The target is an N-acetyltransferase from Pontibacter.

Target sequence: MYSYLLEELSKAIGARLLVQFEYNGSIYVVEPHLVGHNHNHQDCLCAWLAERLKGADEKNRWHCFMLSDIRNLKLLDKRFSQHRPGYDPYDNSMSRIYYRI

Starting nanobody, numbered sequentially along its chain: QVQLVESGGGLVQPGRSLRLSCAASGYDISDDLMAWYRQAPGKQRELVASILSDGDANYADSVKGRFTISRDNGKNTVYLQMNSLKPEDTAVYYCNVPYTNYWGQGTQVTVSS

Predicted starting complex, target first:
Amino acid sequence: MYSYLLEELSKAIGARLLVQFEYNGSIYVVEPHLVGHNHNHQDCLCAWLAERLKGADEKNRWHCFMLSDIRNLKLLDKRFSQHRPGYDPYDNSMSRIYYRI
Amino acid sequence: QVQLVESGGGLVQPGRSLRLSCAASGYDISDDLMAWYRQAPGKQRELVASILSDGDANYADSVKGRFTISRDNGKNTVYLQMNSLKPEDTAVYYCNVPYTNYWGQGTQVTVSS
């Protein structure tokens, strides 16, 4: 059950804190923007990658993470101040939005 | 060709210090999140520390206060300063670029009492 994860993400979104977590064998540090329920009946986090791959195309720093695959979430002491380009607060891929900035 | 080469491991007595280095070649790490992992025999690999491109660092609870991750982007290198070493720190230590899945070959640290 991921009710603890939802609470922590709600805190991070409200306080605009970066978060670190493990996902599919790697770690990610992200700016969490929106948590919702998608049309495939999965809860997910839409977030902006805080760092980017060297040499990779910068056009898509947005990433959706399935909450069921997020492990060891840690709220960091670093903040972000404003939403990132391409943020859609009315994300049509979601049937329900739980939290957003 | 991308290479991450760890060095600075060795056999030390408990309470001593080691400094690990991870030199990257063929890839500029300046804008990347970097991490150190470790794996002890018979255990799963675990995250030890991570560091953002601006130097902000985060640590596993088991090493917080004893280990310091740092970076020198001008040398394309990441460091792990390990103080107050304990037998429980015995492991192979790996440098990693998380978003690209680049890994070093690892360097052995053995703390023997």

All structures and binding outcomes described here are predicted by a model, not measured.

The first mutant carries D56S, and computed binding is about the same. In the parent, the best design so far, Asp56 of the binder's CDR2 loop forms a salt bridge with target Lys78. Serine makes no lasting contact, so the bridge appears dispensable. The parent stays.

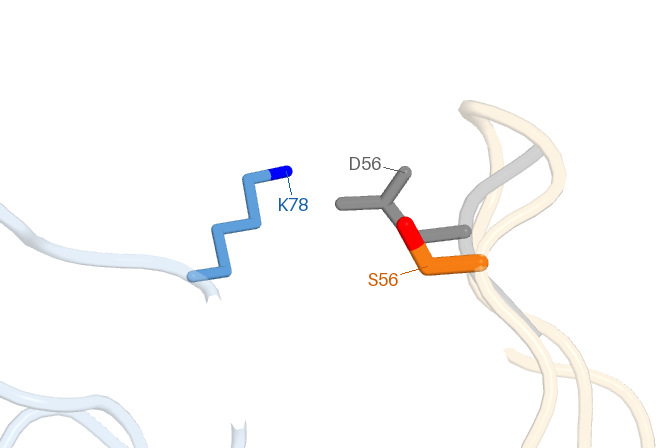
D56S beside target Lys78, with the old side chain in gray, the new one in orange and target residues in blue. These views use one predicted model apiece and draw its polar contacts as dashes; the text counts only contacts that most of the models share.

With S50E, L52I and S53I together in CDR2, computed binding goes down sharply. The parent's Ser50 hydrogen-bonds to target Gln20, its Leu52 rests against target Val29 and Glu51, and its Ser53 hydrogen-bonds to that same glutamate. The mutant cannot be placed reliably on the target, so there are no new contacts to interpret and no single substitution to blame.

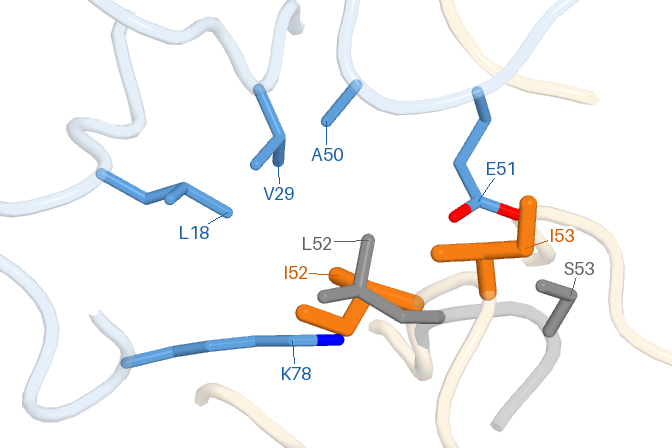
L52I and S53I laid onto the parent's pose, near target Val29, Ala50 and Glu51.

Combining D31Y and D32Y in CDR1 with T100L in CDR3 is computed to be strongly unfavorable. Both binder aspartates only graze target Glu51, Arg52 and Lys54, and binder Thr100 has no stable partner. In the mutant, Tyr31 brushes target Glu51, Tyr32 lies against target Arg52, and Leu100 meets target Lys54. These added contacts do not explain the loss.

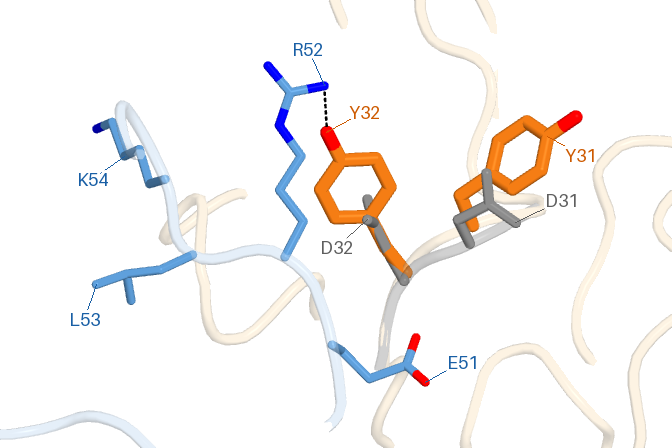
D32Y and D31Y with target Glu51, Arg52, Leu53 and Lys54.

The next mutant has L52F, S53A and Y99N, and computed binding falls a long way. Binder Phe52 reaches target Leu18 and Lys78 but leaves Val29, while binder Ala53 keeps only the backbone hydrogen bond to target Glu51. In CDR3, Asn99 adds bonds to the target backbone but gives up the tyrosine's packing against target Glu51 and Leu53. Binder Leu33 and Leu47 also lose target Ile27, and binder Ser50 loses target Gln20, suggesting a broad disturbance of the fit.

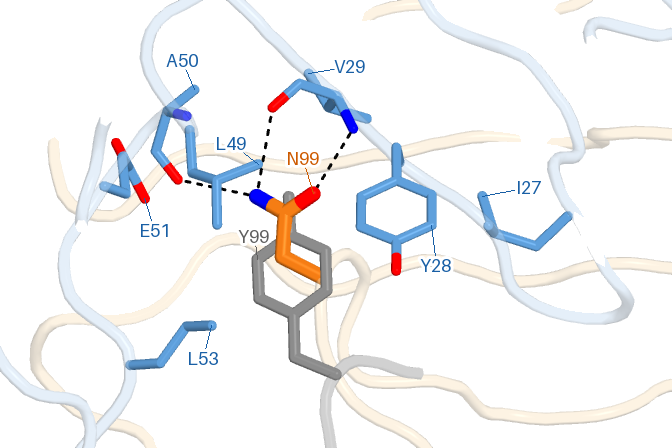
Y99N among target Ile27, Tyr28, Val29, Leu49 and Ala50.

On its own, L52F lowers computed binding, though less steeply. The ring keeps the leucine's contacts with target Val29 and Glu51 and adds Leu18, Leu76 and Lys78. However, binder Leu33 comes off target Ile27, and the bond from binder Ser50 to target Gln20 disappears. The larger side chain may make room for itself at its neighbors' expense.

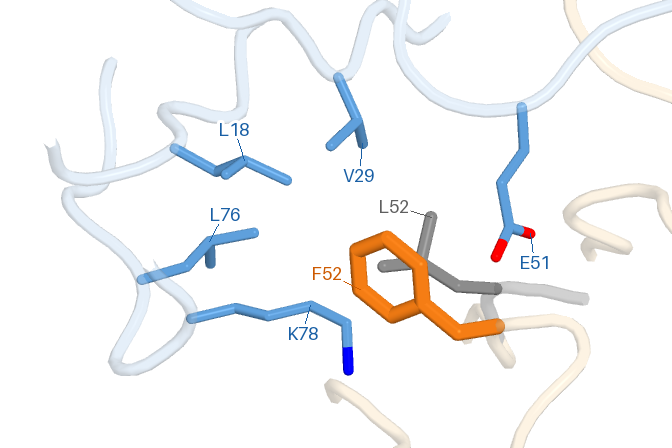
L52F with target Leu18, Val29, Glu51, Leu76 and Lys78.

With N58F in CDR2, computed binding goes up. Binder Asn58 lies against target Leu76, whereas phenylalanine covers both Leu76 and Lys78. An aromatic ring plausibly suits the leucine and the hydrocarbon stem of the lysine better than a polar amide does. Asp61 in the binder framework also gains a salt bridge to target Lys74. This mutant becomes the parent.

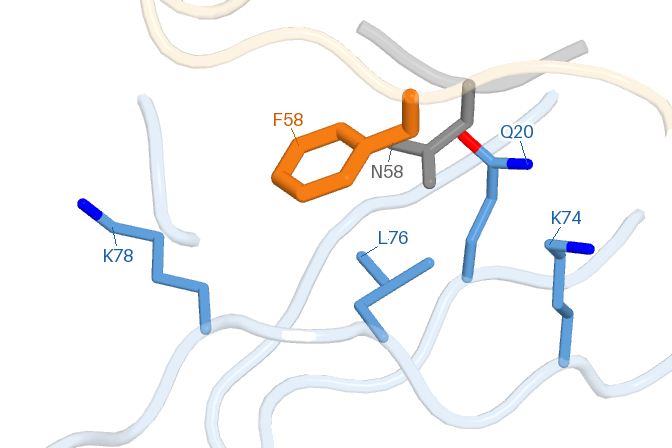
N58F near target Gln20, Lys74, Leu76 and Lys78.

A35L, D54W and F58L together send computed binding far down. Binder Leu35 presses on target Ile27, which alanine only skims. Binder Trp54 trades a salt bridge with target Lys78 for packing against Leu18, Leu76 and Lys78, and binder Leu58 touches target Gln20 and Leu76 but not Lys78. Meanwhile, binder Leu52 loses target Val29, Glu51 and Lys78. Crowding is a possible cause, but the three effects cannot be separated.

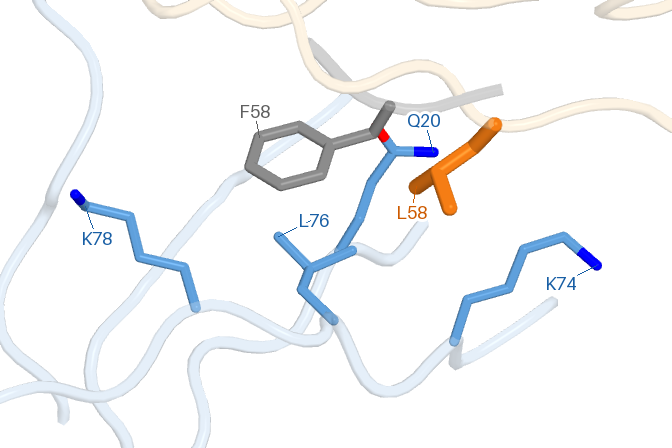
F58L near target Gln20, Lys74, Leu76 and Lys78.

A mutant with L33V, S50K and P98M is computed to be highly unfavorable. In the parent, Leu33 and Pro98 both contact target Ile27, and Ser50 bonds to target Gln20. With all three CDRs altered, the prediction finds no trustworthy binding position, which leaves the cause unresolved.

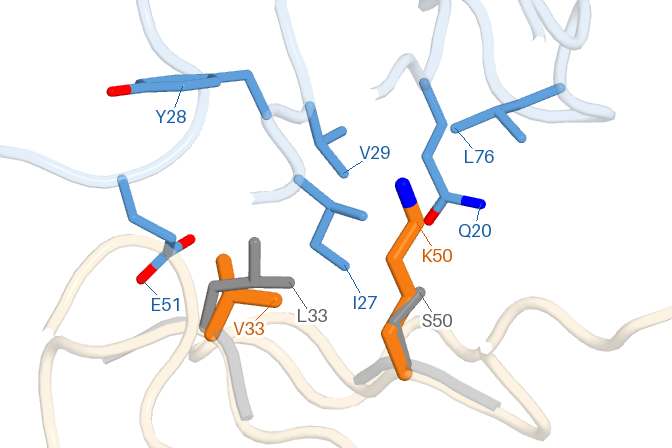
S50K and L33V laid onto the parent's pose, near target Gln20, Ile27, Val29 and Glu51.

P98I alone brings a large drop in computed binding. Isoleucine still touches target Ile27, but the backbone hydrogen bond between binder Pro98 and target Ser26 is gone. Target Ile27 also exchanges binder Leu33 for binder Tyr37. Proline restricts the backbone, so it may hold CDR3 in a shape that fits this target strand.

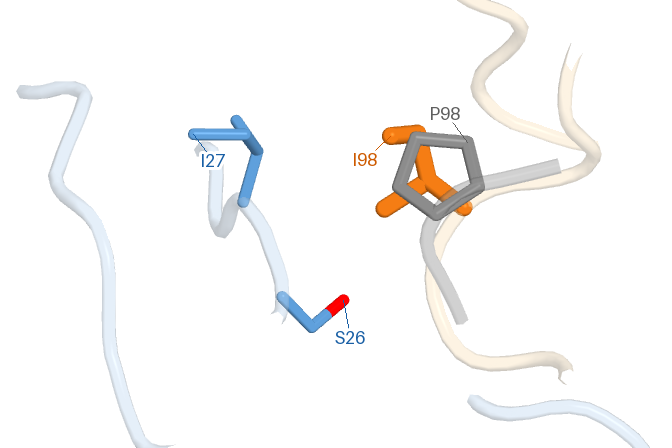
P98I beside target Ser26 and Ile27.

For S50Q, computed binding goes down steeply. Glutamine hydrogen-bonds to target Gln20 just as serine does, yet binder Leu33 loses target Ile27 and binder Leu52 loses target Val29. Size probably matters here: a longer side chain can reach the same partner while pushing nearby nonpolar surfaces apart.

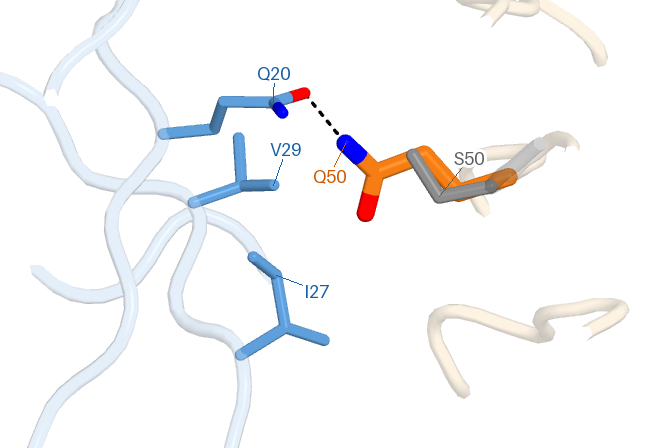
S50Q with target Gln20, Ile27 and Val29.

The substitution D56N is computed to be unfavorable. Binder Asp56 now both leans on target Lys78 and forms a salt bridge with it, and asparagine keeps only the packing. It is tempting to blame the lost charge, but serine removes that charge without penalty in the starting design. The salt bridge alone is therefore an incomplete explanation.

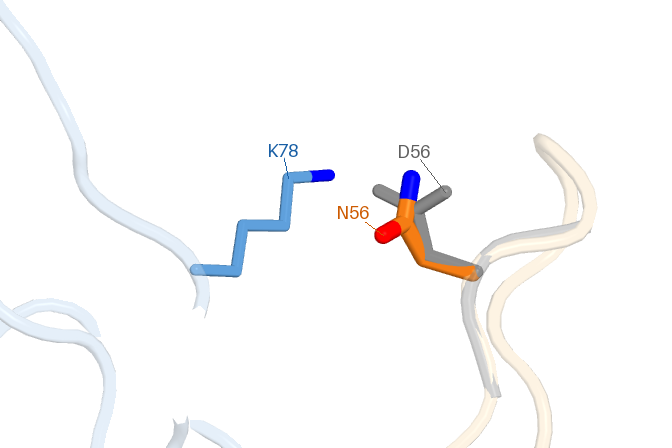
D56N beside target Lys78.

Y99T leaves computed binding essentially level. Binder Tyr99 contacts target Tyr28, Glu51 and Leu53 and hydrogen-bonds to the backbone of Val29, while threonine retains only target Leu53. The ring seems to contribute less than its contacts suggest. The parent keeps its tyrosine.

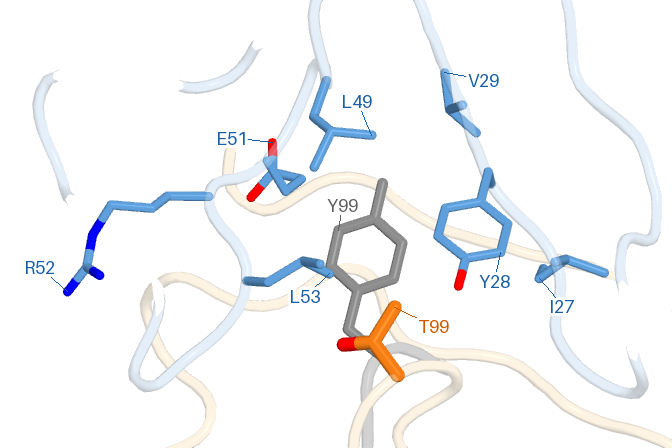
Y99T among target Tyr28, Val29, Glu51 and Leu53.

L52F returns, now alongside binder Phe58, and computed binding goes down. The ring again adds target Leu18 and Leu76, and binder Leu33 again separates from target Ile27. Binder Asp56 also stops packing against target Lys78. A similar result in two parents supports the inference that phenylalanine is too bulky here.

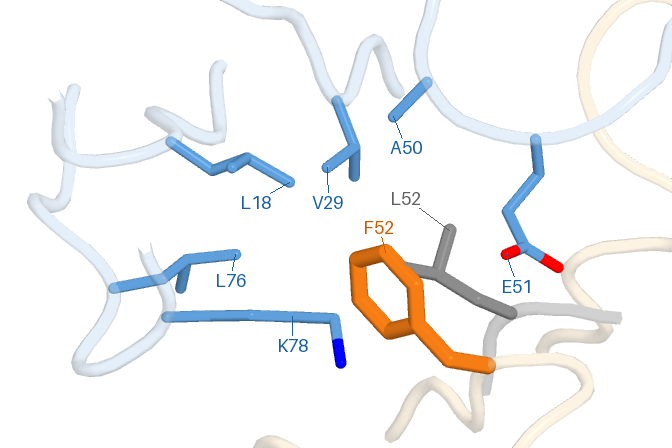
L52F with target Leu18, Val29, Ala50, Glu51, Leu76 and Lys78.

After D54H, computed binding hardly moves. Binder Asp54 forms a salt bridge with target Lys78, and histidine finds no consistent partner. Salt bridges can be worth little overall, because both charges are well satisfied by water when apart, and that may apply here. The substitution is not carried forward.

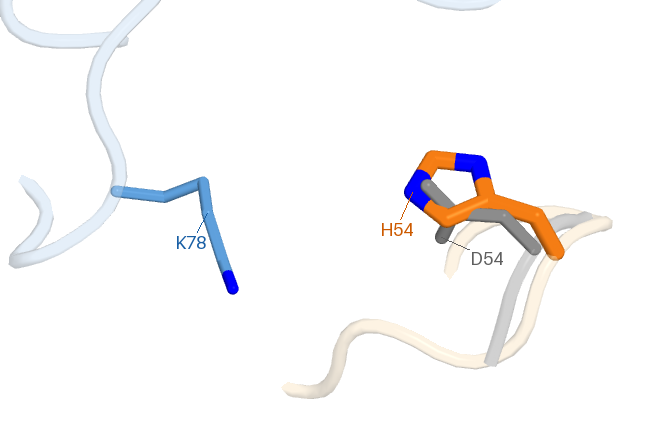
D54H beside target Lys78.

Making L33M in CDR1 reduces computed binding. Methionine keeps the leucine's contacts with target Ile27 and Val29 but misses Glu51, and binder Leu52 slips off target Lys78. Branched leucine may fill this space better than a flexible, unbranched chain.

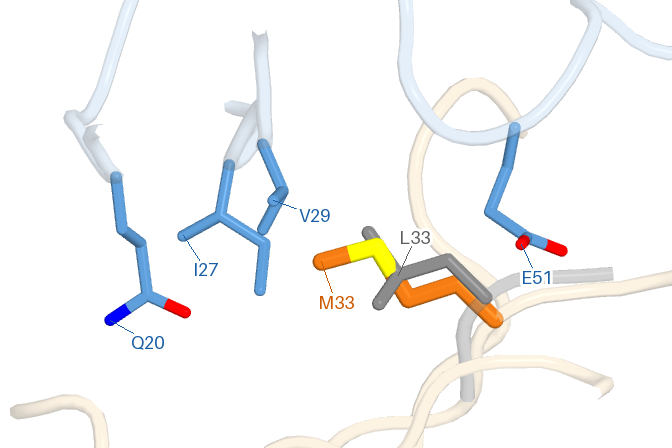
L33M with target Gln20, Ile27, Val29 and Glu51.

The combination of D31Q, D56S and Y99N is computed to be favorable. Binder Gln31, like the aspartate, only grazes target Glu51 and Arg52. Binder Ser56 stays against target Lys78, with a hydrogen bond replacing the salt bridge. Binder Asn99 gives up target Val29 and Glu51 but still touches Tyr28 and Leu53, and it hydrogen-bonds to target Ser26, Tyr28 and the backbone of Ile27. Binder Tyr102 also reaches target Lys54. An amide can both donate and accept hydrogen bonds, which may suit this strand, but Y99N also appears in an unfavorable combination, and no substitution can take the credit alone. All three pass into the new parent.

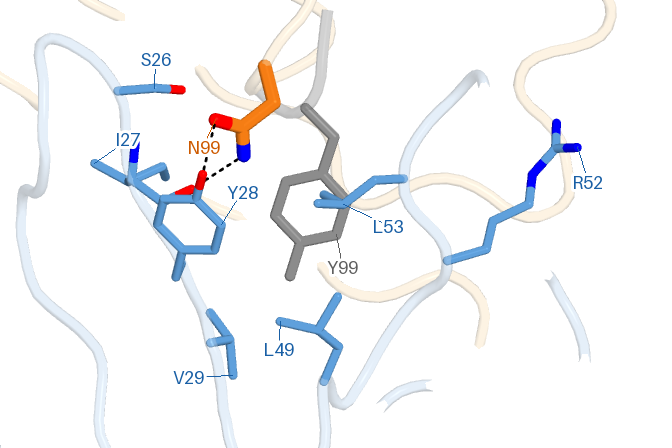
Y99N among target Ser26, Ile27, Tyr28 and Leu53.

With Y27T in CDR1, computed binding rises. Binder Tyr27 simply rests against target Lys54, while threonine keeps that contact and adds a hydrogen bond. The same lysine gains a backbone hydrogen bond with binder Asp28, plus packing and a salt bridge with binder Asp32. The smaller side chain probably lets the loop close around the charge. This substitution is kept.

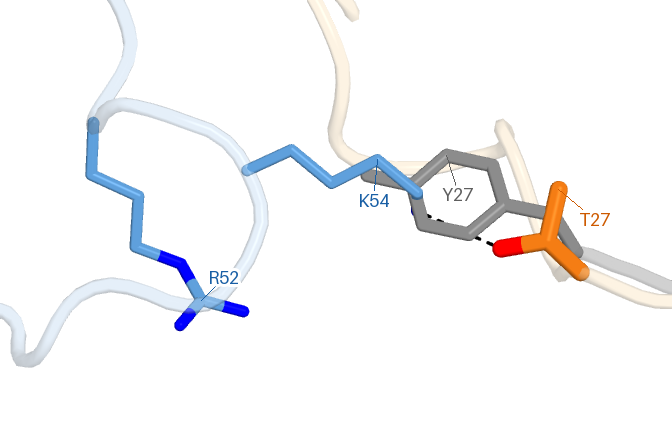
Y27T near target Arg52 and Lys54.

The best design overall carries Y27T, D31Q, D56S, N58F and Y99N. Its computed binding is far above that of the starting nanobody, and its interface is predicted with confidence.

Final sequence: QVQLVESGGGLVQPGRSLRLSCAASGTDISQDLMAWYRQAPGKQRELVASILSDGSAFYADSVKGRFTISRDNGKNTVYLQMNSLKPEDTAVYYCNVPNTNYWGQGTQVTVSS

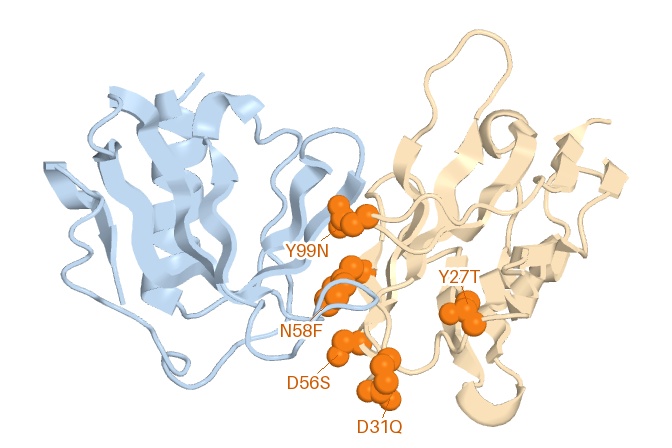
The final complex, with the target in pale blue, the binder in pale orange and side chains that differ from the start as orange spheres.

Against this target, the predictions favor a closely fitted nonpolar center. Binder Leu33, Leu47 and Pro98 cover target Ile27, and binder Leu33 and Leu52 cover target Val29. Beside them, the small binder residues Ser50 and Ser53 hydrogen-bond to target Gln20 and Glu51, respectively. Around this center, the predictions favor an aromatic ring at binder position 58 over target Leu76 and Lys78, and a small polar residue at binder position 27 that joins Asp28 and Asp32 around target Lys54. Binder position 99 accepts smaller polar side chains, with asparagine favored in the company of Gln31 and Ser56. Either salt bridge to target Lys78 can be given up, although asparagine at binder position 56 is computed to be unfavorable.

The changes to avoid in the binder are extra bulk at positions 50 and 52, methionine at 33, and loss of the proline at 98. Every mutant that parts binder Leu33 from target Ile27 has lower computed binding, whatever contacts it gains elsewhere.